# Nanobody designs against an aminomethyltransferase family protein

The target was an aminomethyltransferase family protein from Pseudomonadota.

Target sequence: MVARSQYRGTIKRRTVLAHTAQAHAGVEVFHSEDPNQPCGMVVNAAAAPEGGVDCLVQLKLGALDTGSVHVGSPHGPTLAFLPLPYPLPAQTP

Starting nanobody, numbered sequentially along the chain: EVQLVESGGGLVQPGGSLRLSCTTSTSTVRIAAAGWYRQAPGKQRELVASILGRGLTTYADSMKGRFTISRDNARNTVFLEMNNLTTEDTAVYYCNADVVISGFLVEEYWGQGTQVTVSS

Computed backbone of the complex, before any changes:
Amino acid sequence: MVARSQYRGTIKRRTVLAHTAQAHAGVEVFHSEDPNQPCGMVVNAAAAPEGGVDCLVQLKLGALDTGSVHVGSPHGPTLAFLPLPYPLPAQTP
Amino acid sequence: EVQLVESGGGLVQPGGSLRLSCTTSTSTVRIAAAGWYRQAPGKQRELVASILGRGLTTYADSMKGRFTISRDNARNTVFLEMNNLTTEDTAVYYCNADVVISGFLVEEYWGQGTQVTVSS
């Protein structure tokens, strides 16, 4: 069905870049204001040059607006959202 | 009902600058994401820039460095600052926004468009 749902309210998702202490692909993320269900998922993660990981996270668009987003559980490390379109840092030995 | 109102278009000489504004009809709504699109005569509508929550921006490659999208959350206004304009920037510019309806539900709105003409 070609949806008219965009005029009745819908869940939209976006992929953004974030930094966090620890994450891997497939880990769910949780919004502080809706902790009983995930708001998104880590799509890809790579070690950051300064420590921790930089990751691509797909999450509900409205979850970016307010509150905090946590990795793995509602009590996990927070995501620090990063500007796009900057590429992920290259891995160096 | 939410409506998006664009302003700031007009006629400008090559090398000039314009600042487009997009404002909701009511200040009580929350904008989850916004963007500017343009459509030149005979061409498909194309993304110019988008801005998400927390000020995360994305630009079409051809606009990068010349155009800046920004927003003022207190005024529910989204801006597009356009610099070093050329005749190839002549188009109708449309504001687009995803407005929060409830929880994480959004509803998409489009403005009517504002004409930008770059001509000597």

All structures and binding outcomes here were computed, not measured.

Design 1. The mutation L52G removed a CDR2 side chain that packed against target R14 and L64. Predicted binding was greatly reduced, and the starting nanobody remained the reference. No reliable pose emerged. Glycine probably left a gap where leucine had covered nonpolar surface between a target strand and helix.

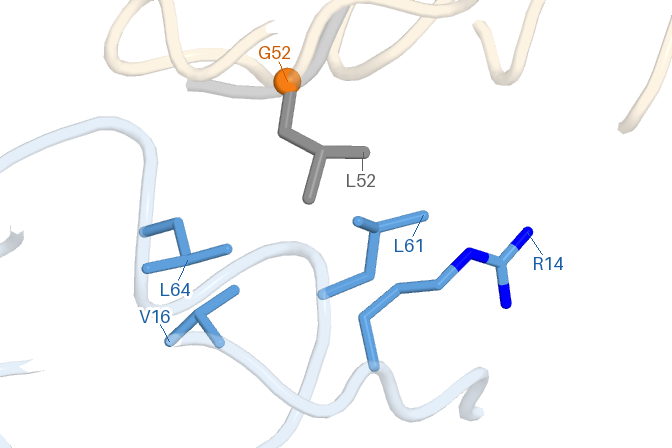
L52G overlaid on the reference pose near target R14, L61 and L64, with the old side chain gray, the new one orange and target residues blue. In every panel, a dashed line is a polar contact in that particular model; some don't hold up in repeat predictions, and the text doesn't count them.

Design 2. L52D+R54N changed the same leucine and the nearby R54, which lay against target L64 and F81 and hydrogen-bonded to the backbone of L64 and G67. The variant was a far poorer predicted binder and was dropped. Its placement was uncertain. Aspartate may have been ill suited to a nonpolar contact, and asparagine may have lacked arginine's reach, but the two effects could not be separated.

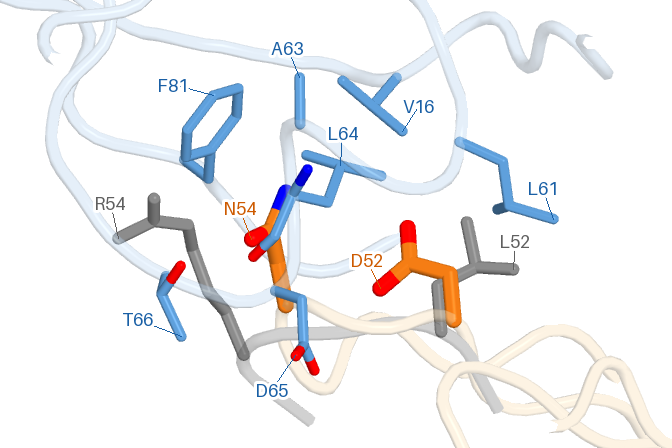
L52D+R54N overlaid on the reference pose near target L61, L64 and F81.

Design 3. A32I enlarged a CDR1 alanine that touched target L61. Predicted binding was essentially unchanged, so the reference stayed. Isoleucine also reached target L64 and D65, while binder R54 gained a hydrogen bond to the target A63 backbone and binder L56 met target L82. There appeared to be room for the larger residue, but the added contacts brought no clear benefit.

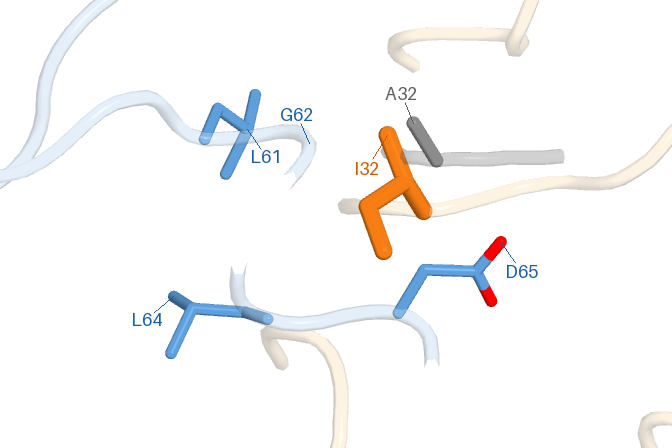
A32I beside target L61, G62, L64 and D65.

Design 4. A32I+E108S combined that isoleucine with replacement of a CDR3 glutamate that formed a salt bridge with target K12. The pair was predicted to destabilize the complex and was not kept. S108 hardly reached the lysine, and the pose shifted, with binder L56 meeting target L82 and P83. Since A32I alone had been neutral, the lost charge pair was the likely cause.

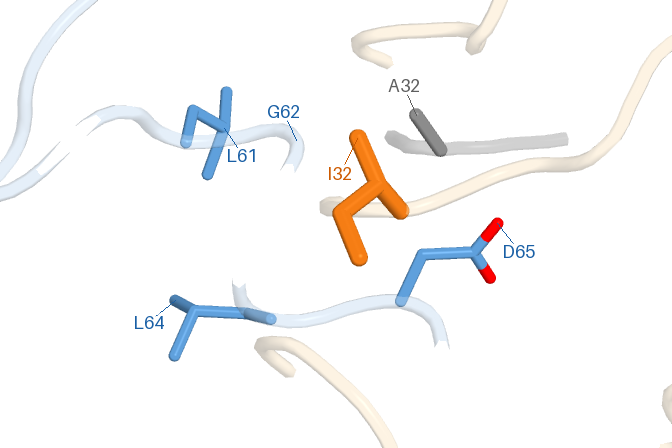
A32I, from A32I+E108S, beside target L61, G62, L64 and D65.

Design 5. L52M+L105F altered the CDR2 leucine against target R14 and L64 and a CDR3 leucine lying along target G9, T10 and I11. Predicted binding was improved, and this became the reference. Both residues kept their partners, with M52 adding target L61 and F105 adding target Y7. Binder R30 also gained a hydrogen bond to the target G62 backbone and contact with T66. Flexible methionine and broad phenylalanine plausibly covered these surfaces more fully, though neither was tested alone.

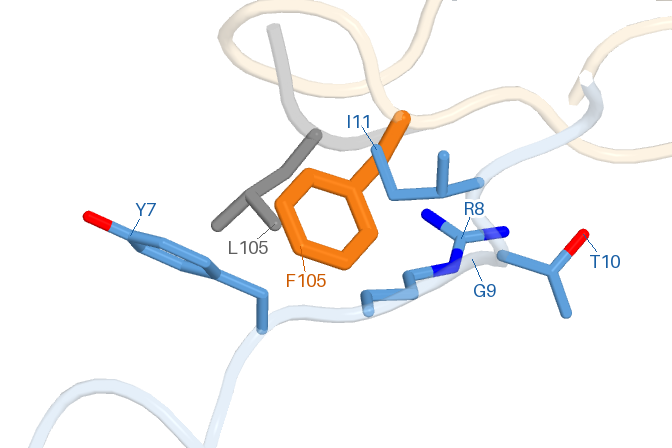
L105F beside target Y7, G9, T10 and I11.

Design 6. A33R put a long, positive side chain in place of a CDR1 alanine touching target L61. It left predicted binding about the same and was not adopted. Arginine kept the L61 contact but brought its charge close to target R14. Any benefit from packing may have been offset by repulsion.

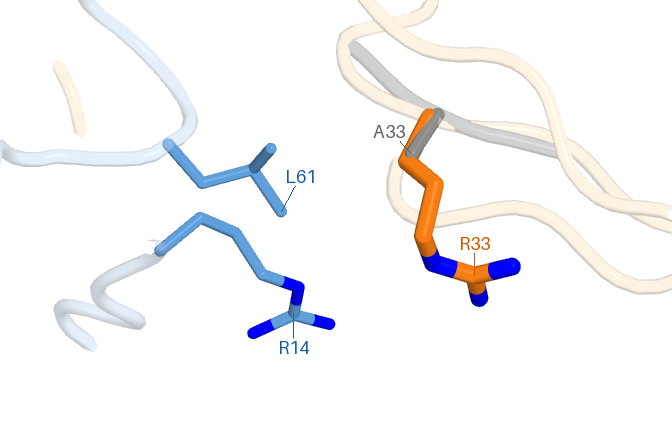
A33R beside target R14 and L61.

Design 7. A33R+T58Y paired that arginine with a change at CDR2 T58, which only grazed target L84. This was a better predicted binder, and both mutations entered the reference. Y58 packed against target P87 and P93, and binder L47 also met P93. R33 sat as before, while binder R30 lost packing against target D65 but kept its salt bridge. Because A33R alone had been neutral, the gain probably came from tyrosine, whose flat ring suits proline surfaces.

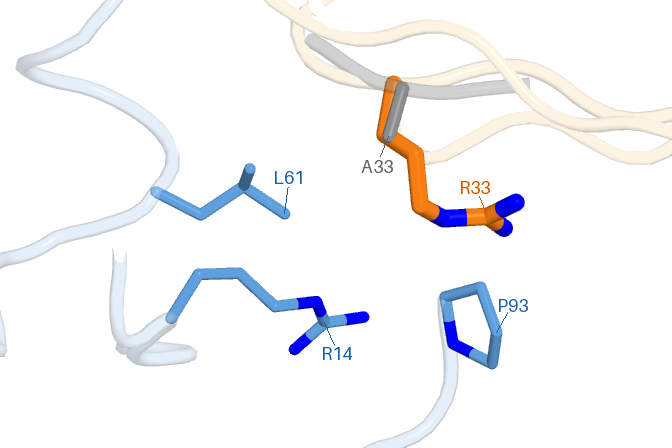
A33R, from A33R+T58Y, beside target R14, L61 and P93.

Design 8. A32D+V106Q replaced the alanine against target L61 and a CDR3 valine that packed on target K12 and shared a backbone hydrogen bond with T10. The combination was expected to hurt badly and was discarded. The prediction gave no dependable pose. Aspartate would have put a charge against a leucine and near acidic target D65, while glutamine may have fitted the lysine's hydrocarbon stem less well than valine. Either could have been responsible.

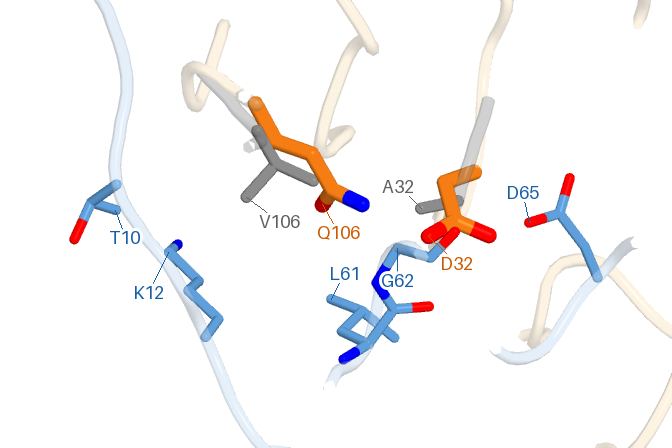
A32D+V106Q overlaid on the reference pose near target T10, K12, L61 and D65.

Design 9. G53S+Y58F added a side chain at a CDR2 glycine that barely met target L64 and D65, and removed the hydroxyl from the tyrosine on target P87 and P93. Predicted binding was reduced, and the reference stood. F58 kept both proline contacts, and S53 packed on L64 and hydrogen-bonded to D65. However, binder R30 lost its links to target G62 and T66. Serine may have disturbed that arrangement, although a role for the missing hydroxyl was not excluded.

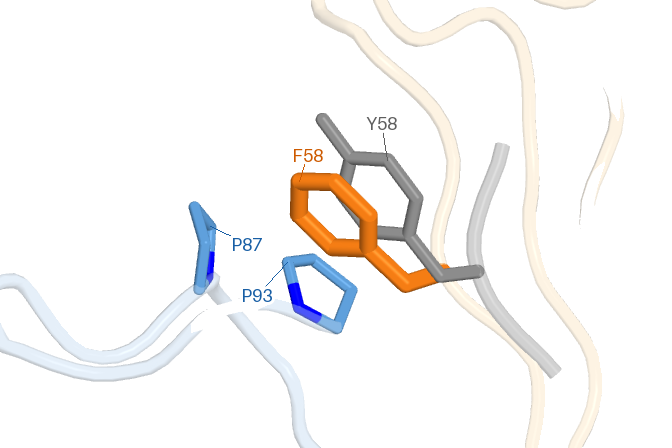
Y58F beside target P87 and P93.

Design 10. G53Y+F105Y placed a large ring at the same glycine and added a hydroxyl to the phenylalanine lying on target Y7, G9, T10 and I11. These mutations were predicted to destabilize the complex severely and were rejected. No trustworthy pose was found. Crowding at position 53 would fit this design and the previous one, but neither isolated that position.

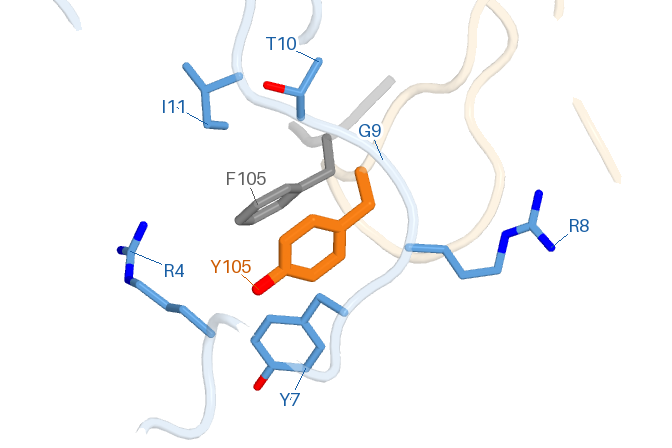
F105Y overlaid on the reference pose near target Y7, G9, T10 and I11.

Design 11. R30S shortened the CDR1 arginine that formed a salt bridge with target D65, hydrogen-bonded to the G62 backbone and packed on T66. Predicted binding was sharply reduced, so arginine stayed. Serine managed only a hydrogen bond to D65, the pose moved, and binder Y58 lost target P93. This single mutation suggested that arginine's charge and reach helped hold the whole nanobody in position.

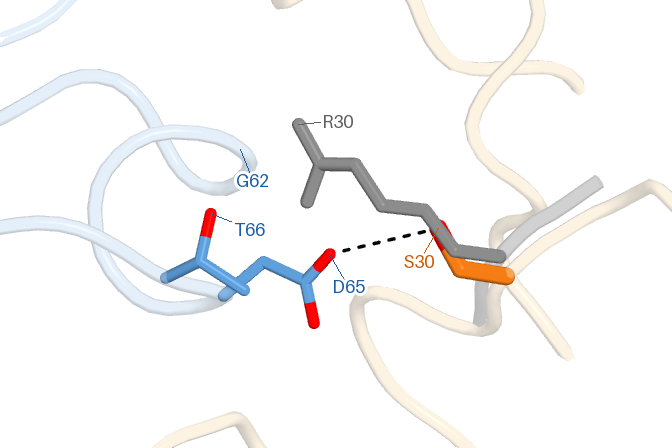
R30S beside target G62, D65 and T66.

Design 12. E108N+Y109R neutralized the CDR3 partner of target K12 and replaced a tyrosine that only brushed target R8. The result was a much poorer predicted binder and was set aside. Its pose was unresolved. Removing a negative charge and adding a positive one probably suited this basic patch badly, consistent with design 4.

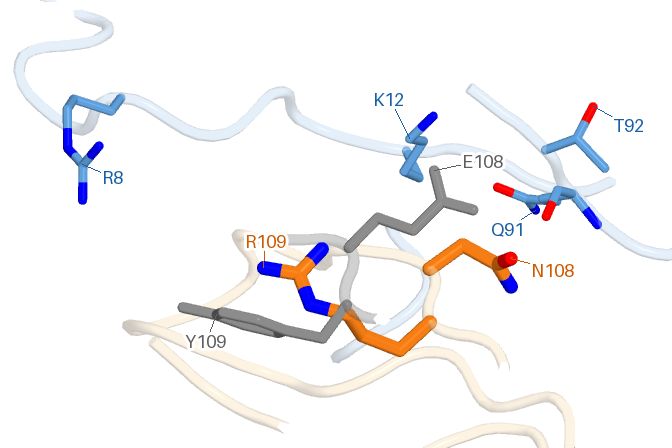
E108N+Y109R with target R8, K12, Q91 and T92.

Design 13. R30A+Y58G cut back the arginine engaging target G62, D65 and T66 and the tyrosine covering target P87 and P93. The pair was expected to hurt greatly, and the reference was retained. The nanobody could not be placed with confidence. Earlier designs had pointed to both side chains as useful, so both losses may have contributed.

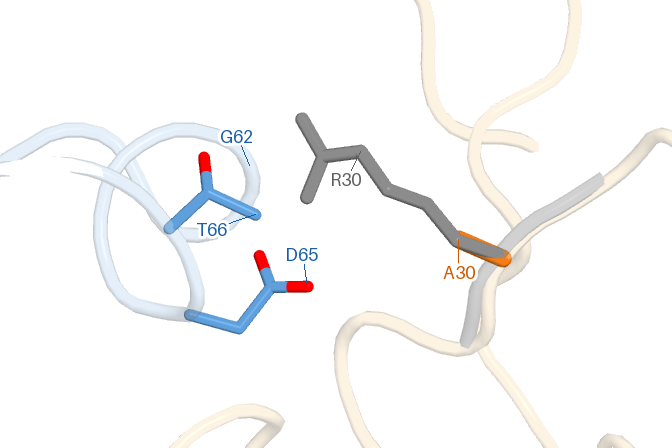
R30A overlaid on the reference pose near target G62, D65 and T66.

Design 14. R30K+I101D exchanged that arginine for lysine and made acidic a CDR3 isoleucine that packed against target R8. Predicted binding was far weaker, and neither mutation was kept. There was no convincing pose. Lysine retained the charge but lacked arginine's broad hydrogen-bonding group, and aspartate gave up nonpolar packing. Either change might explain the loss, despite the apparently complementary charges.

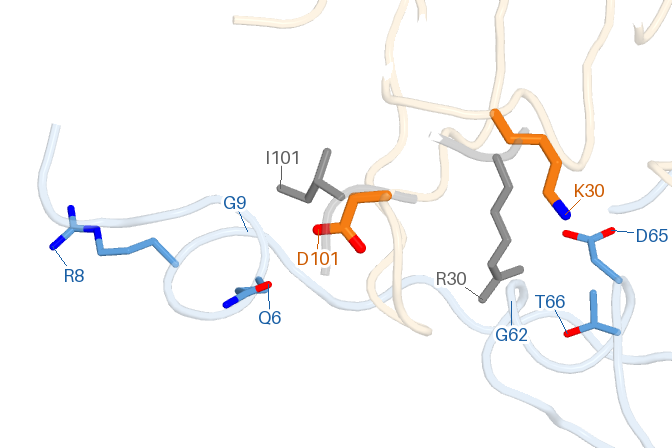
R30K+I101D with target R8, G62, D65 and T66.

Design 15. A32I+R54N enlarged the alanine on target L61 and shortened R54, which in this reference packed on target L64 and F81 and hydrogen-bonded to the backbone of L64, T66 and G67. The variant was predicted to destabilize the complex strongly and was abandoned. No pose could be trusted. A32I had been tolerated in the starting nanobody, making R54N the likelier cause, perhaps because asparagine could not reach the target backbone.

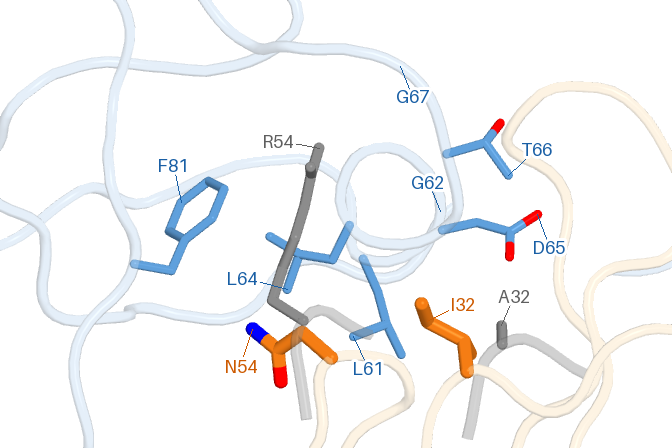
A32I+R54N with target L61, L64, T66, G67 and F81.

Design 16. I101Q+V106L changed the CDR3 residues packing on target R8 and K12, the latter also bonded through its backbone to target T10. Predicted binding was heavily reduced, leaving the reference in place. Q101 largely lost R8, whereas L106 kept valine's contacts and added target L61. Binder L56 gained target L64, but binder A32 lost L61 and binder R30 lost G62 and T66. Leucine may have displaced CDR1, or the weaker R8 contact may have mattered more.

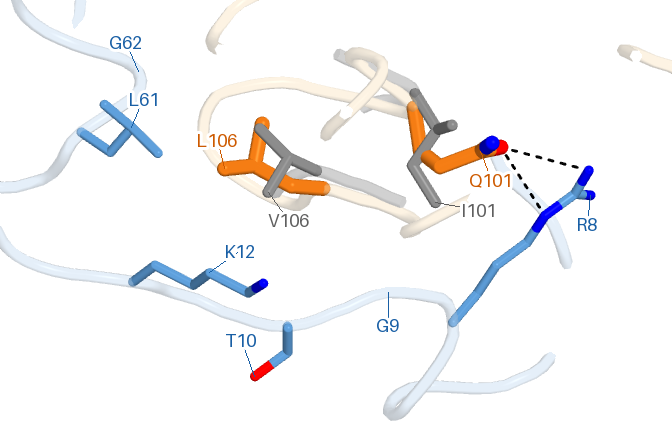
I101Q+V106L with target R8, T10, K12 and L61.

Design 17. G55S added a small polar side chain at a CDR2 position with no steady target contact. It was predicted to stabilize the complex and became the reference. Serine made no steady contact either. Binder R54 exchanged its L64 contacts and T66 hydrogen bond for packing on target D65 and T66, and framework R75 gained a hydrogen bond to the target D65 backbone. The effect was probably indirect, perhaps through the shape of CDR2.

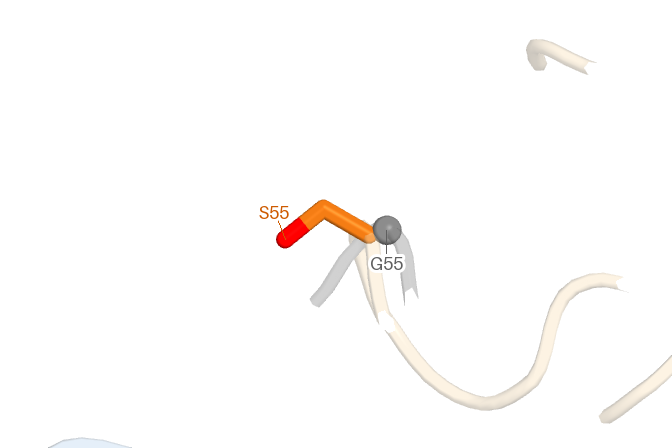
G55S, with no target residue close enough to be drawn.

Design 17 was the best overall, carrying A33R+L52M+G55S+T58Y+L105F. It was a far better predicted binder than the starting nanobody, with a confidently modelled interface.

Final sequence: EVQLVESGGGLVQPGGSLRLSCTTSTSTVRIARAGWYRQAPGKQRELVASIMGRSLTYYADSMKGRFTISRDNARNTVFLEMNNLTTEDTAVYYCNADVVISGFFVEEYWGQGTQVTVSS

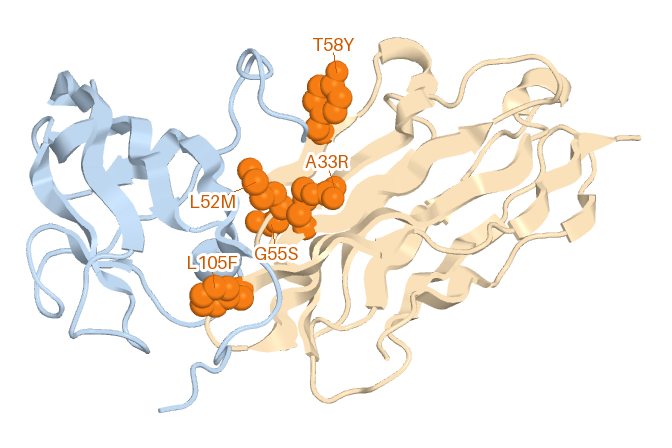
The final complex, with the target pale blue, the binder pale orange and side chains that differ from the start shown as orange spheres.

The predictions favored nonpolar cover for the target's L61–L64 helix and long, basic side chains at the loop after it. Binder position 52 needed a substantial hydrophobic residue, with methionine in the best design, while A32 sufficed against target L61. Arginine was favored at binder position 30, for target D65 and the G62 backbone, and probably at 54, for the G67 backbone. An aromatic ring at binder position 58 suited target P87, and serine at 55 helped without steady contact.

Along target R8–K12, the favored CDR3 combined packing with negative charge. Binder F105 covered target G9–I11, V106 paired with the T10 backbone, D98 and E108 formed salt bridges with K12, and E107 formed one with R8. Binder F104 packed against target H31, D34 and the start of the helix, though it was never varied, nor were D98 and E107.

The predictions argued most directly against trimming binder positions 30 and 52, and next against neutralizing E108 or shortening R54. Evidence from paired mutations alone also cautioned against enlarging G53, putting aspartate at 32, or replacing I101 and V106. Extra contacts did not reliably improve predicted binding, particularly when R30 lost part of its hold on the target.